# Side-chain replacements in a nanobody designed against MinC

The target is the septum site-determining protein MinC from Burkholderiaceae, possibly a single domain of it.

Target sequence: MAPEQASEPVPVSNQPGGQTLVIDRPLRSGQQIYAKGDLVVLAPVSHGAEIIAEGNIHIYAPLRGRALAGVHGNHDARIFCTCLEPELISIAGIYRTTENPLPADVLGKAVQIRLEEEKLMIEPLRLT

Starting nanobody, numbered sequentially along the chain: EVQLVESGGGLVQAGGSLRLSCVASGIKIKDNMMAWYRQPPGNERDWVATIFLEYIFYADSVKGRFTVSRDNAKNTLYLQMNSLEPEDTATYYCWDARRQIWGQGTLVTVSS

Predicted complex (target, then binder):
């Protein structure tokens, strides 16, 4: 689907698979966002909401729903989140749910999530 | 130890249909992100479709014409290709995201 969502003009497109999609409204249960490139979310992602990107995902708000980055096997994709409380996180099909609870040093914290080999690494961010 | 074997390719006239199969061993396709890619002659591999958990994604060029499915009992991934066009001519590859393993490919040729 060539630029169905393309609006004129697209000032910068330097992301894998498409331009960066920015969402600045809260996402509620049942809502799903799909980005062909990177995704930036500036508002809370509630339980039952899903954000999905072929590239990286940046969430400057609480993540309480599902976040799926690198969704065609991009192992280099990352998820950045300022308050990590997710139902599910995934990079390139390697995923973690609430059945495997997050440790206290990352739950509700600012984190970076990346793959190292076949494991999700969840690392605190040191924000000023 | 992980192997993916594609089959079902062949020659078909434009407007026709084919069903490709990818039999997996060493992994369970129901638990893994699996994808179909294609490589047109003389070109790079292009993404076609991905299946992961309840999610299925298609490239814009194949939406509405191609359908991905799984048979978990046979550990087999399928690509049903309908309304084929000459531009669909390519070698089709099955791909496992976790171990980044490719199958050998199966050639599809669509004649006008």
């Amino acid at each position: 689907m060539a630029p169905e969502q393309a609006s004129e003009p697209v000032p910068v497109s330097n992301q894998p698979g498409g331009q960066t999609l920015v969402i600045d409204r809260p996402l509620r249960s049942g809502q799903q966002i799909y980005a062909k490139g990177d995704l930036v979310v500036l508002a809370p992602v509630s339980h039952g909401a899903e954000i999905i990107a072929e590239g990286n995902i940046h969430i400057y708000a609480p993540l309480r729903g599902r976040a799926l980055a690198g969704v065609h096997g991009n192992h280099d994709a990352r998820i950045f989140c300022t308050c990590l409380e997710p139902e599910l996180i995934s990079i390139a099909g390697i995923y973690r749910t609430t059945e495997n609870p997050l440790p206290a040093d990352v739950l509700g914290k600012a984190v970076q999530i990346r793959l190292e080999e076949e494991k999700l690494m969840i690392e605190p961010l040191r924000l000023t | 130890e992980v192997q993916l074997v594609e089959s079902g390719g062949g020659l078909v006239q434009a407007g026709g249909s084919l069903r490709l199969s990818c039999v997996a061993s060493g992994i369970k396709i129901k638990d893994n992100m699996m994808a179909w890619y294609r490589q047109p002659p003389g070109n790079e591999r292009d993404w076609v479709a991905t299946i992961f958990l309840e999610y299925i994604f298609y490239a814009d060029s194949v939406k509405g014409r191609f359908t991905v499915s799984r048979d978990n009992a046979k550990n087999t991934l399928y690509l049903q290709m309908n309304s084929l066009e000459p531009e669909d001519t390519a070698t089709y590859y099955c791909w496992d995201a976790r171990r980044q393993i490719w199958g050998q490919g199966t050639l599809v040729t669509v004649s006008s």

All structures here are computed, and every binding outcome is a prediction drawn from them, not a measurement.

Step 1. The replacement is F to R at position 52, in the binder's CDR2, where the ring rests against target L68, G93 and Y95. In the R52 variant, predicted recognition of the target is far poorer than in the parent sequence, here the starting design. No reliable binding pose emerges, probably because a charged group is ill suited to this largely nonpolar patch.

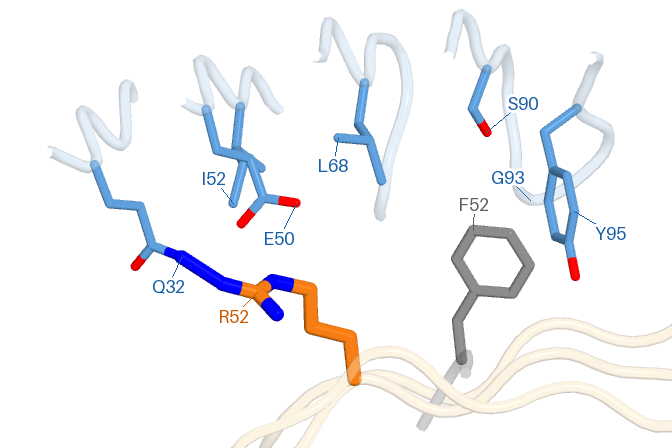
F to R at binder position 52 near target L68, G93 and Y95, with the old side chain gray, the new one orange and target residues blue. Dashes in these pictures mark polar contacts in a single prediction; some don't hold up in repeat predictions, and the text doesn't count them.

Step 2. F to Q at position 57 replaces another CDR2 ring, which lies against target Y34, I52 and H72. The replacement leaves the binder's predicted hold far looser than that of the parent sequence. The model cannot place the variant with confidence, suggesting that a polar amide is no substitute for the broad nonpolar face of phenylalanine.

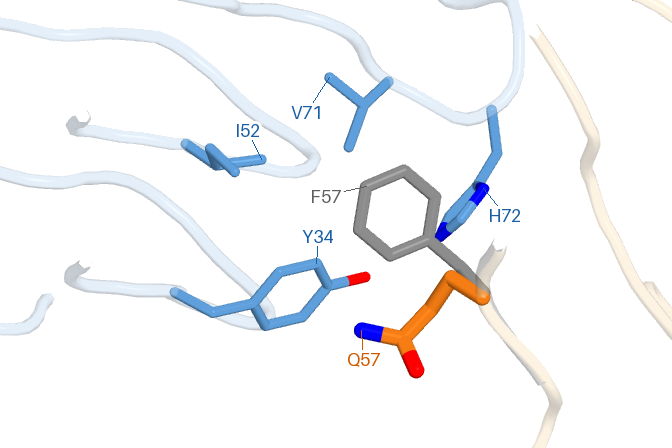
F to Q at position 57, laid onto the parent's pose, with target Y34, I52, V71 and H72.

Step 3. The replacement is M to Y at position 33, in CDR1, where methionine meets the target loop residues V71, A92 and G93. Judged against the parent sequence, it confers greatly diminished predicted binding. No dependable pose is found. A rigid ring may be unable to follow this surface as the flexible methionine does.

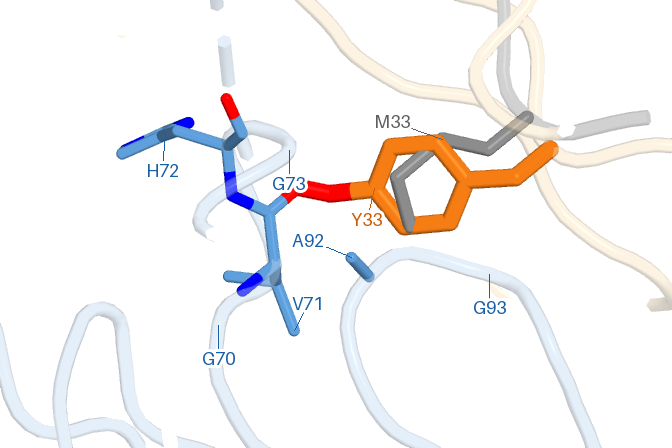
M to Y at position 33, with target V71, H72, A92 and G93.

Step 4. M to Y at position 33 is combined with Q to R at position 100, in CDR3. The methionine touches target V71, A92 and G93, and the glutamine touches target H75. Carrying both replacements, the modelled complex appears far less stable than that of the parent sequence. Its pose is uncertain. Y33 alone has the same effect, so the step shows only that R100 does not rescue it.

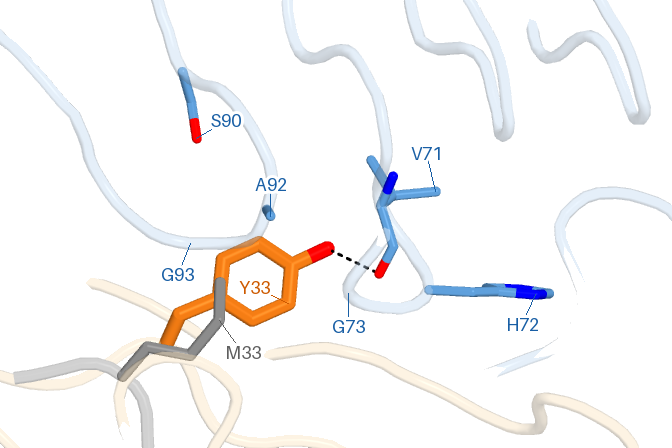
M to Y at position 33 in the double variant, with target V71, H72, A92 and G93.

Step 5. M to R at position 33 accompanies Y to H at position 55, in CDR2. The methionine contacts target V71, A92 and G93, while the tyrosine hydrogen-bonds to target E50 and R66 and lies against E50, I52 and L68. This binder is predicted to underperform the parent sequence by a wide margin. It has no trustworthy pose. A charge at position 33 is a plausible cause, but the two replacements cannot be separated.

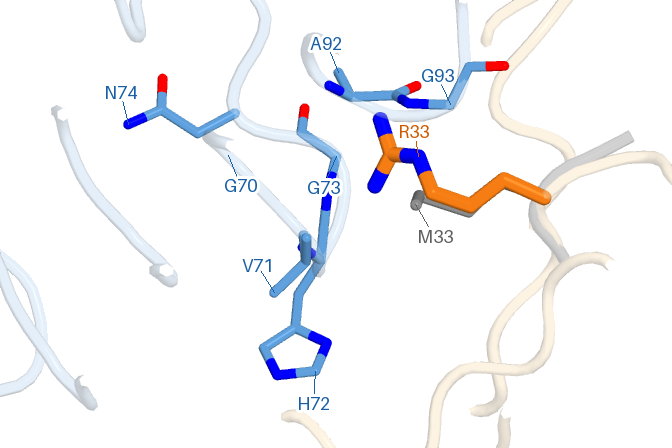
M to R at position 33, laid onto the parent's pose, with target V71, H72, A92 and G93.

Step 6. The replacement is M to N at position 33, again at the contact with target V71, A92 and G93. Given N33, the model expects weaker binding than for the parent sequence. The asparagine hydrogen-bonds to the backbone of target V71 and touches G93. The pose shifts, bringing binder F57 against target V71 and breaking a salt bridge between binder D60 and target K36. The new hydrogen bond apparently does not repay the lost nonpolar contact and salt bridge.

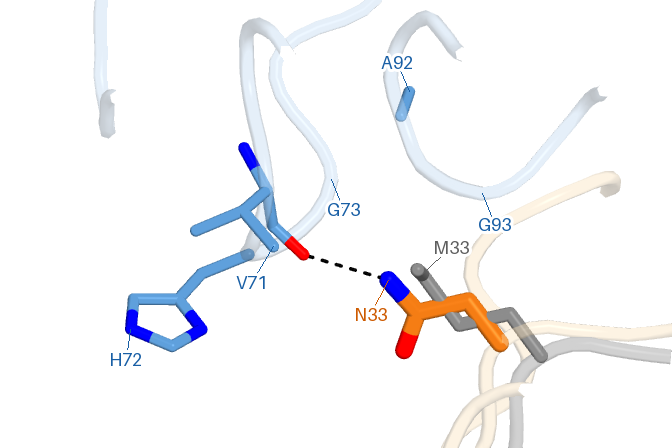
M to N at position 33, with target V71, A92 and G93.

Step 7. I to L at position 56 alters a CDR2 residue that has no consistent contact with the target. In the L56 variant, predicted recognition is better than in the parent sequence, and the replacement is carried forward. Leucine makes no consistent contact either, so the contacts do not explain the gain. Moving the side chain's branch away from the backbone may help the neighboring binder residues 55 and 57 settle.

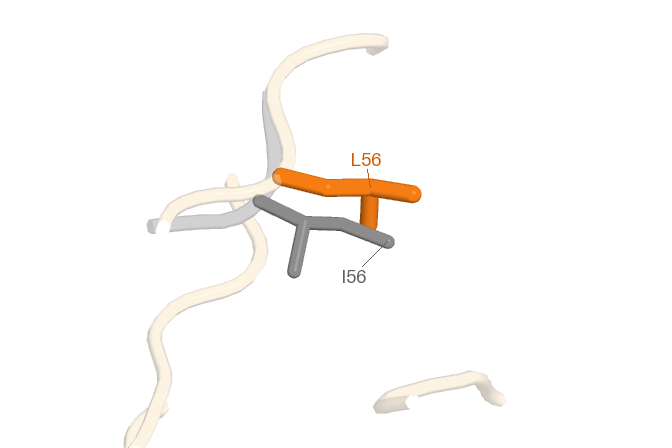
I to L at position 56, with no target residue near enough to be drawn.

Step 8. M to T at position 33 is paired with Y to G at position 55. The methionine now contacts target V71, H72, A92 and G93, and the tyrosine retains its hydrogen bonds to target E50 and R66 and its packing with E50, I52 and L68. The pair leaves the predicted hold far looser than that of the parent sequence. No reliable pose remains. Both replacements remove packing surface, and either could be responsible.

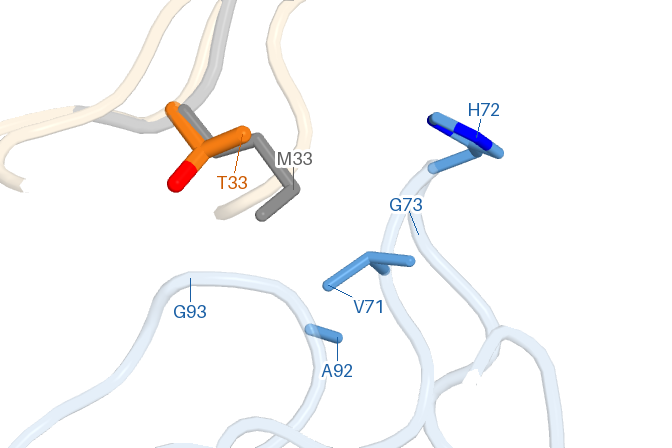
M to T at position 33, laid onto the parent's pose, with target V71, H72, A92 and G93.

Step 9. The replacement is R to S at position 99, in CDR3, where arginine forms a salt bridge with target E118. Judged against the parent sequence, it confers diminished predicted binding. Serine only grazes E118. Being short and neutral, it cannot supply the charge pairing, which likely accounts for the decline.

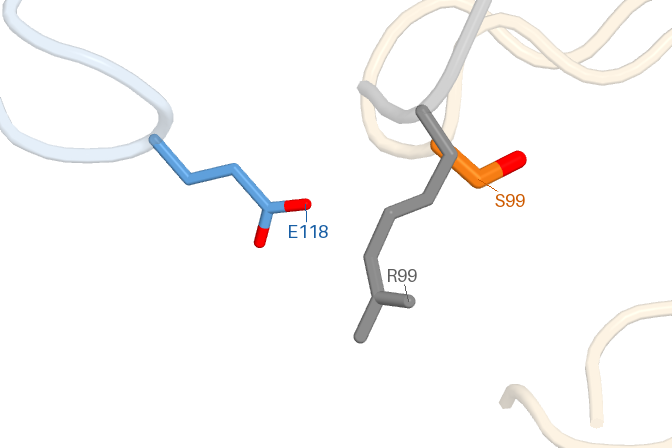
R to S at position 99, with target E118.

Step 10. F to Y at position 57 adds a hydroxyl to the ring that sits against target Y34, I52 and H72. Carrying Y57, the modelled complex appears far less stable than that of the parent sequence. The model settles on no convincing pose. Together with the glutamine result, this suggests a close-fitting site that tolerates polar groups poorly, even on an aromatic ring.

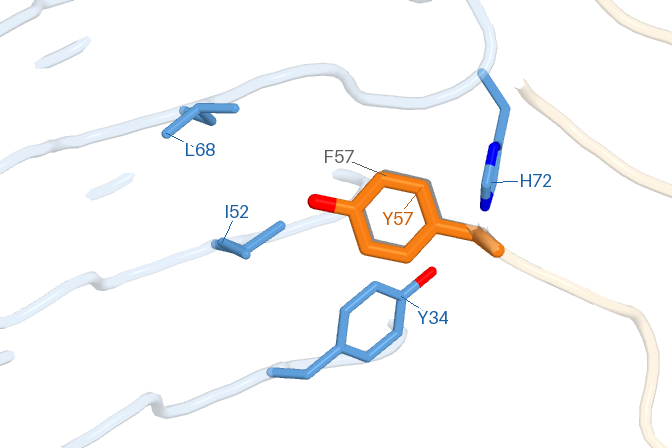
F to Y at position 57, laid onto the parent's pose, with target Y34, I52, L68 and H72.

Step 11. The replacement is L to H at position 53, in CDR2, where leucine leans on target Y95. The H53 binder is predicted to fall far short of the parent sequence in binding. Its placement is unreliable. The polar imidazole probably covers the target's tyrosine ring less favorably than an aliphatic side chain does.

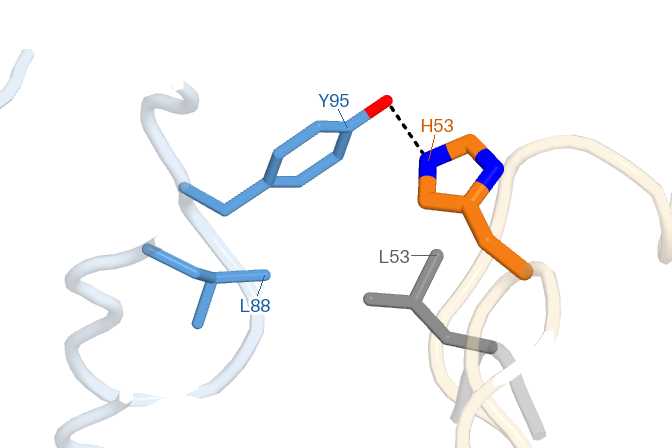
L to H at position 53, with target L88 and Y95.

Step 12. M to D at position 33 replaces the side chain contacting target V71, H72, A92 and G93. Given D33, the model expects much weaker binding than for the parent sequence. No credible pose is obtained. Aspartate likely gives up the nonpolar packing, as asparagine partly does, while adding a charge that is costly to bury.

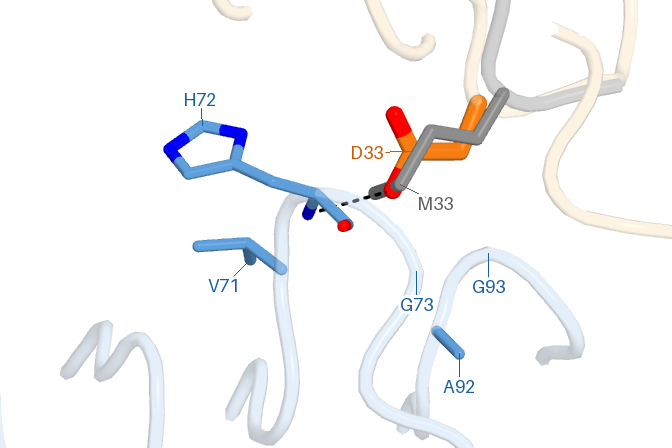
M to D at position 33, with target V71, H72, A92 and G93.

Step 13. Two CDR3 replacements are made, A to S at position 97 and Q to K at position 100. The alanine's backbone hydrogen-bonds to target H75, and the glutamine rests against the same histidine. In this variant, predicted recognition is better than in the parent sequence, and both replacements are kept. S97 preserves the bond to H75 and adds one to the backbone of target A92, while K100 still touches H75. The added bond may contribute, but neither replacement is tested alone.

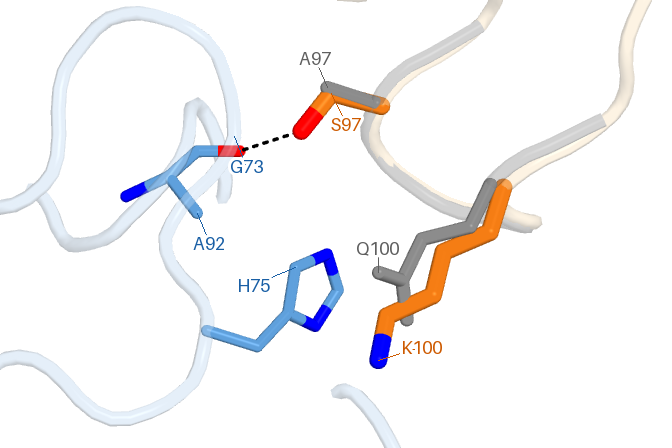
A to S at position 97 and Q to K at position 100, with target G73, H75 and A92.

Step 14. E to V at position 54, in CDR2, accompanies F to V at position 57. The glutamate forms a salt bridge with target R66 while lying near the like-charged E50, and the phenylalanine contacts target Y34, I52 and H72. The pair leaves the predicted hold far looser than that of the parent sequence. The variant cannot be placed reliably. Losing the ring could suffice, given the earlier results at position 57, but the charge is removed at the same time.

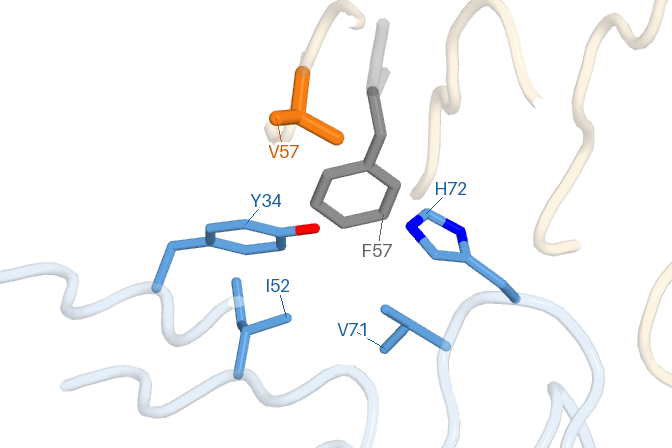
F to V at position 57, with target Y34, I52, V71 and H72.

Step 15. The replacement is Y to I at position 55, where tyrosine hydrogen-bonds to target E50 and R66 and packs with E50, I52 and L68. Judged against the parent sequence, it confers improved predicted binding and is carried forward. Isoleucine lies against E50, R66 and L68 without hydrogen bonds, and the pose shifts. Binder W47 gains contact with target Y34, and binder L53 with target L88. Binder Y37 exchanges its hydrogen bond to the backbone of target H72 for another to the same residue, and binder M33 leaves target H72 and A92. The smaller nonpolar side chain may let the binder seat better on the target's strands.

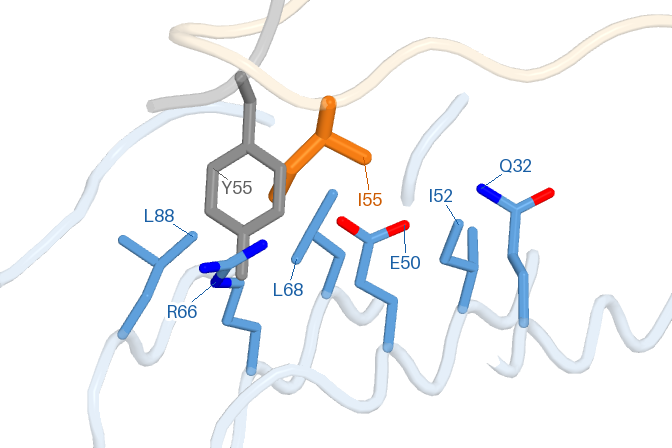
Y to I at position 55, with target E50, I52, R66 and L68.

Step 16. The replacement is M to W at position 33, where methionine now touches target L68, V71 and G93. Carrying W33, the modelled complex appears far less stable than that of the parent sequence. Tryptophan reaches the same residues, but the pose moves. Binder F52 trades target S90 and G93 for L88, and binder L53 loses that leucine. The bulky ring seems to displace CDR2, consistent with position 33 needing methionine's shape as well as its nonpolar character.

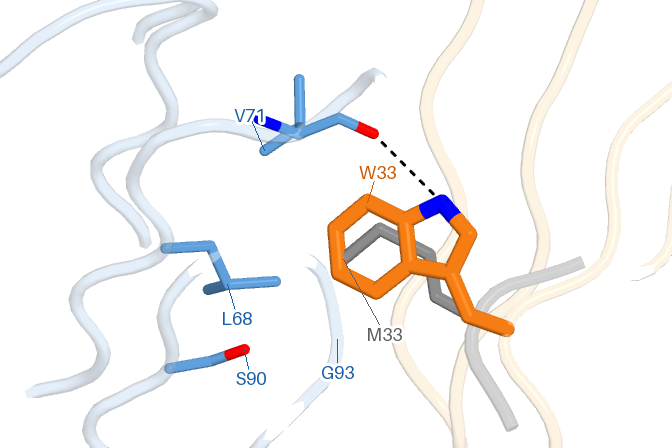
M to W at position 33, with target L68, V71, S90 and G93.

Step 17. R to F at position 98 replaces a CDR3 residue that touches target I94 and forms a salt bridge with E118. The F98 binder is predicted roughly to match the parent sequence, which is retained. F98 packs with target H75, I94, L115 and E118, and its backbone hydrogen-bonds to H75. Binder K100 gains packing and a backbone hydrogen bond at target G73, while binder L53 loses target L88. Broader packing appears to offset the missing salt bridge.

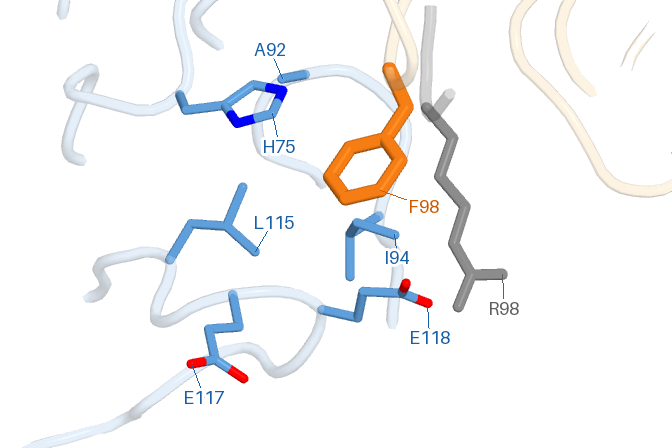
R to F at position 98, with target H75, I94, L115 and E118.

Step 18. The replacement is E to D at position 54, where glutamate pairs with target R66. Given D54, the model expects essentially unaltered binding, and the parent sequence stands. Aspartate keeps the salt bridge, although binder L53 loses contact with target L88. Either acid evidently can reach the arginine.

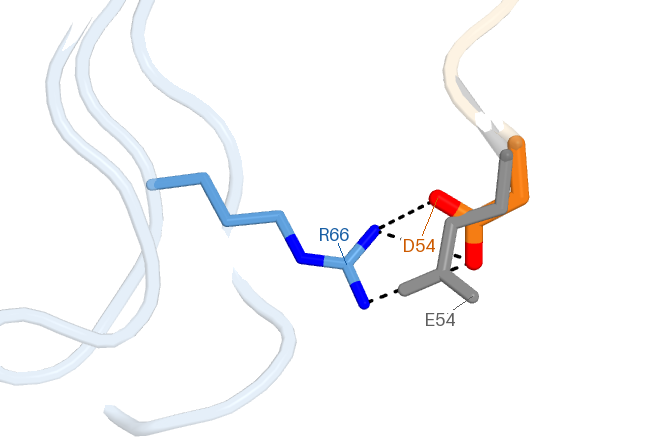
E to D at position 54, with target R66.

The best design overall is that of step 15, which carries I55, L56, S97 and K100. It is predicted to bind far better than the starting nanobody, and its interface is modelled with confidence.

Final sequence: EVQLVESGGGLVQAGGSLRLSCVASGIKIKDNMMAWYRQPPGNERDWVATIFLEILFYADSVKGRFTVSRDNAKNTLYLQMNSLEPEDTATYYCWDSRRKIWGQGTLVTVSS

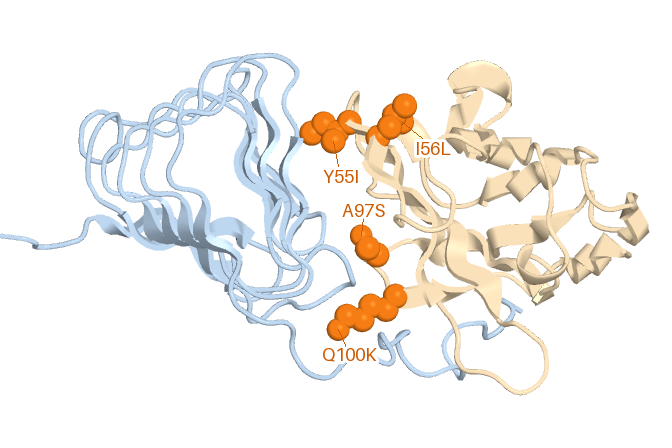
The whole final complex, with the target pale blue, the binder pale orange and the side chains that differ from the start as orange spheres.

The predictions favor a nonpolar CDR2 surface on the target's strands. Binder F52 covers target L68, S90, G93 and Y95, binder L53 covers target L88 and Y95, and binder F57 covers target Y34, I52, L68 and V71. Isoleucine is preferred to tyrosine at position 55 despite the lost hydrogen bonds. Leucine is preferred at position 56, where the final model shows only a backbone hydrogen bond to target Q32. In CDR1, methionine at position 33 suits target L68, V71 and G93 better than any alternative tried. Binder Y37, W47 and W95 surround target H72, although their contribution is untested.

Around this core, the predictions accept either acid at position 54, opposite target R66, and either arginine or phenylalanine at position 98, near target I94 and E118. They favor arginine over serine at position 99, and S97 with K100 as a pair. They argue against polar or charged side chains at positions 33, 52, 53 and 57, including a single added hydroxyl at 57, and against large rings at position 33.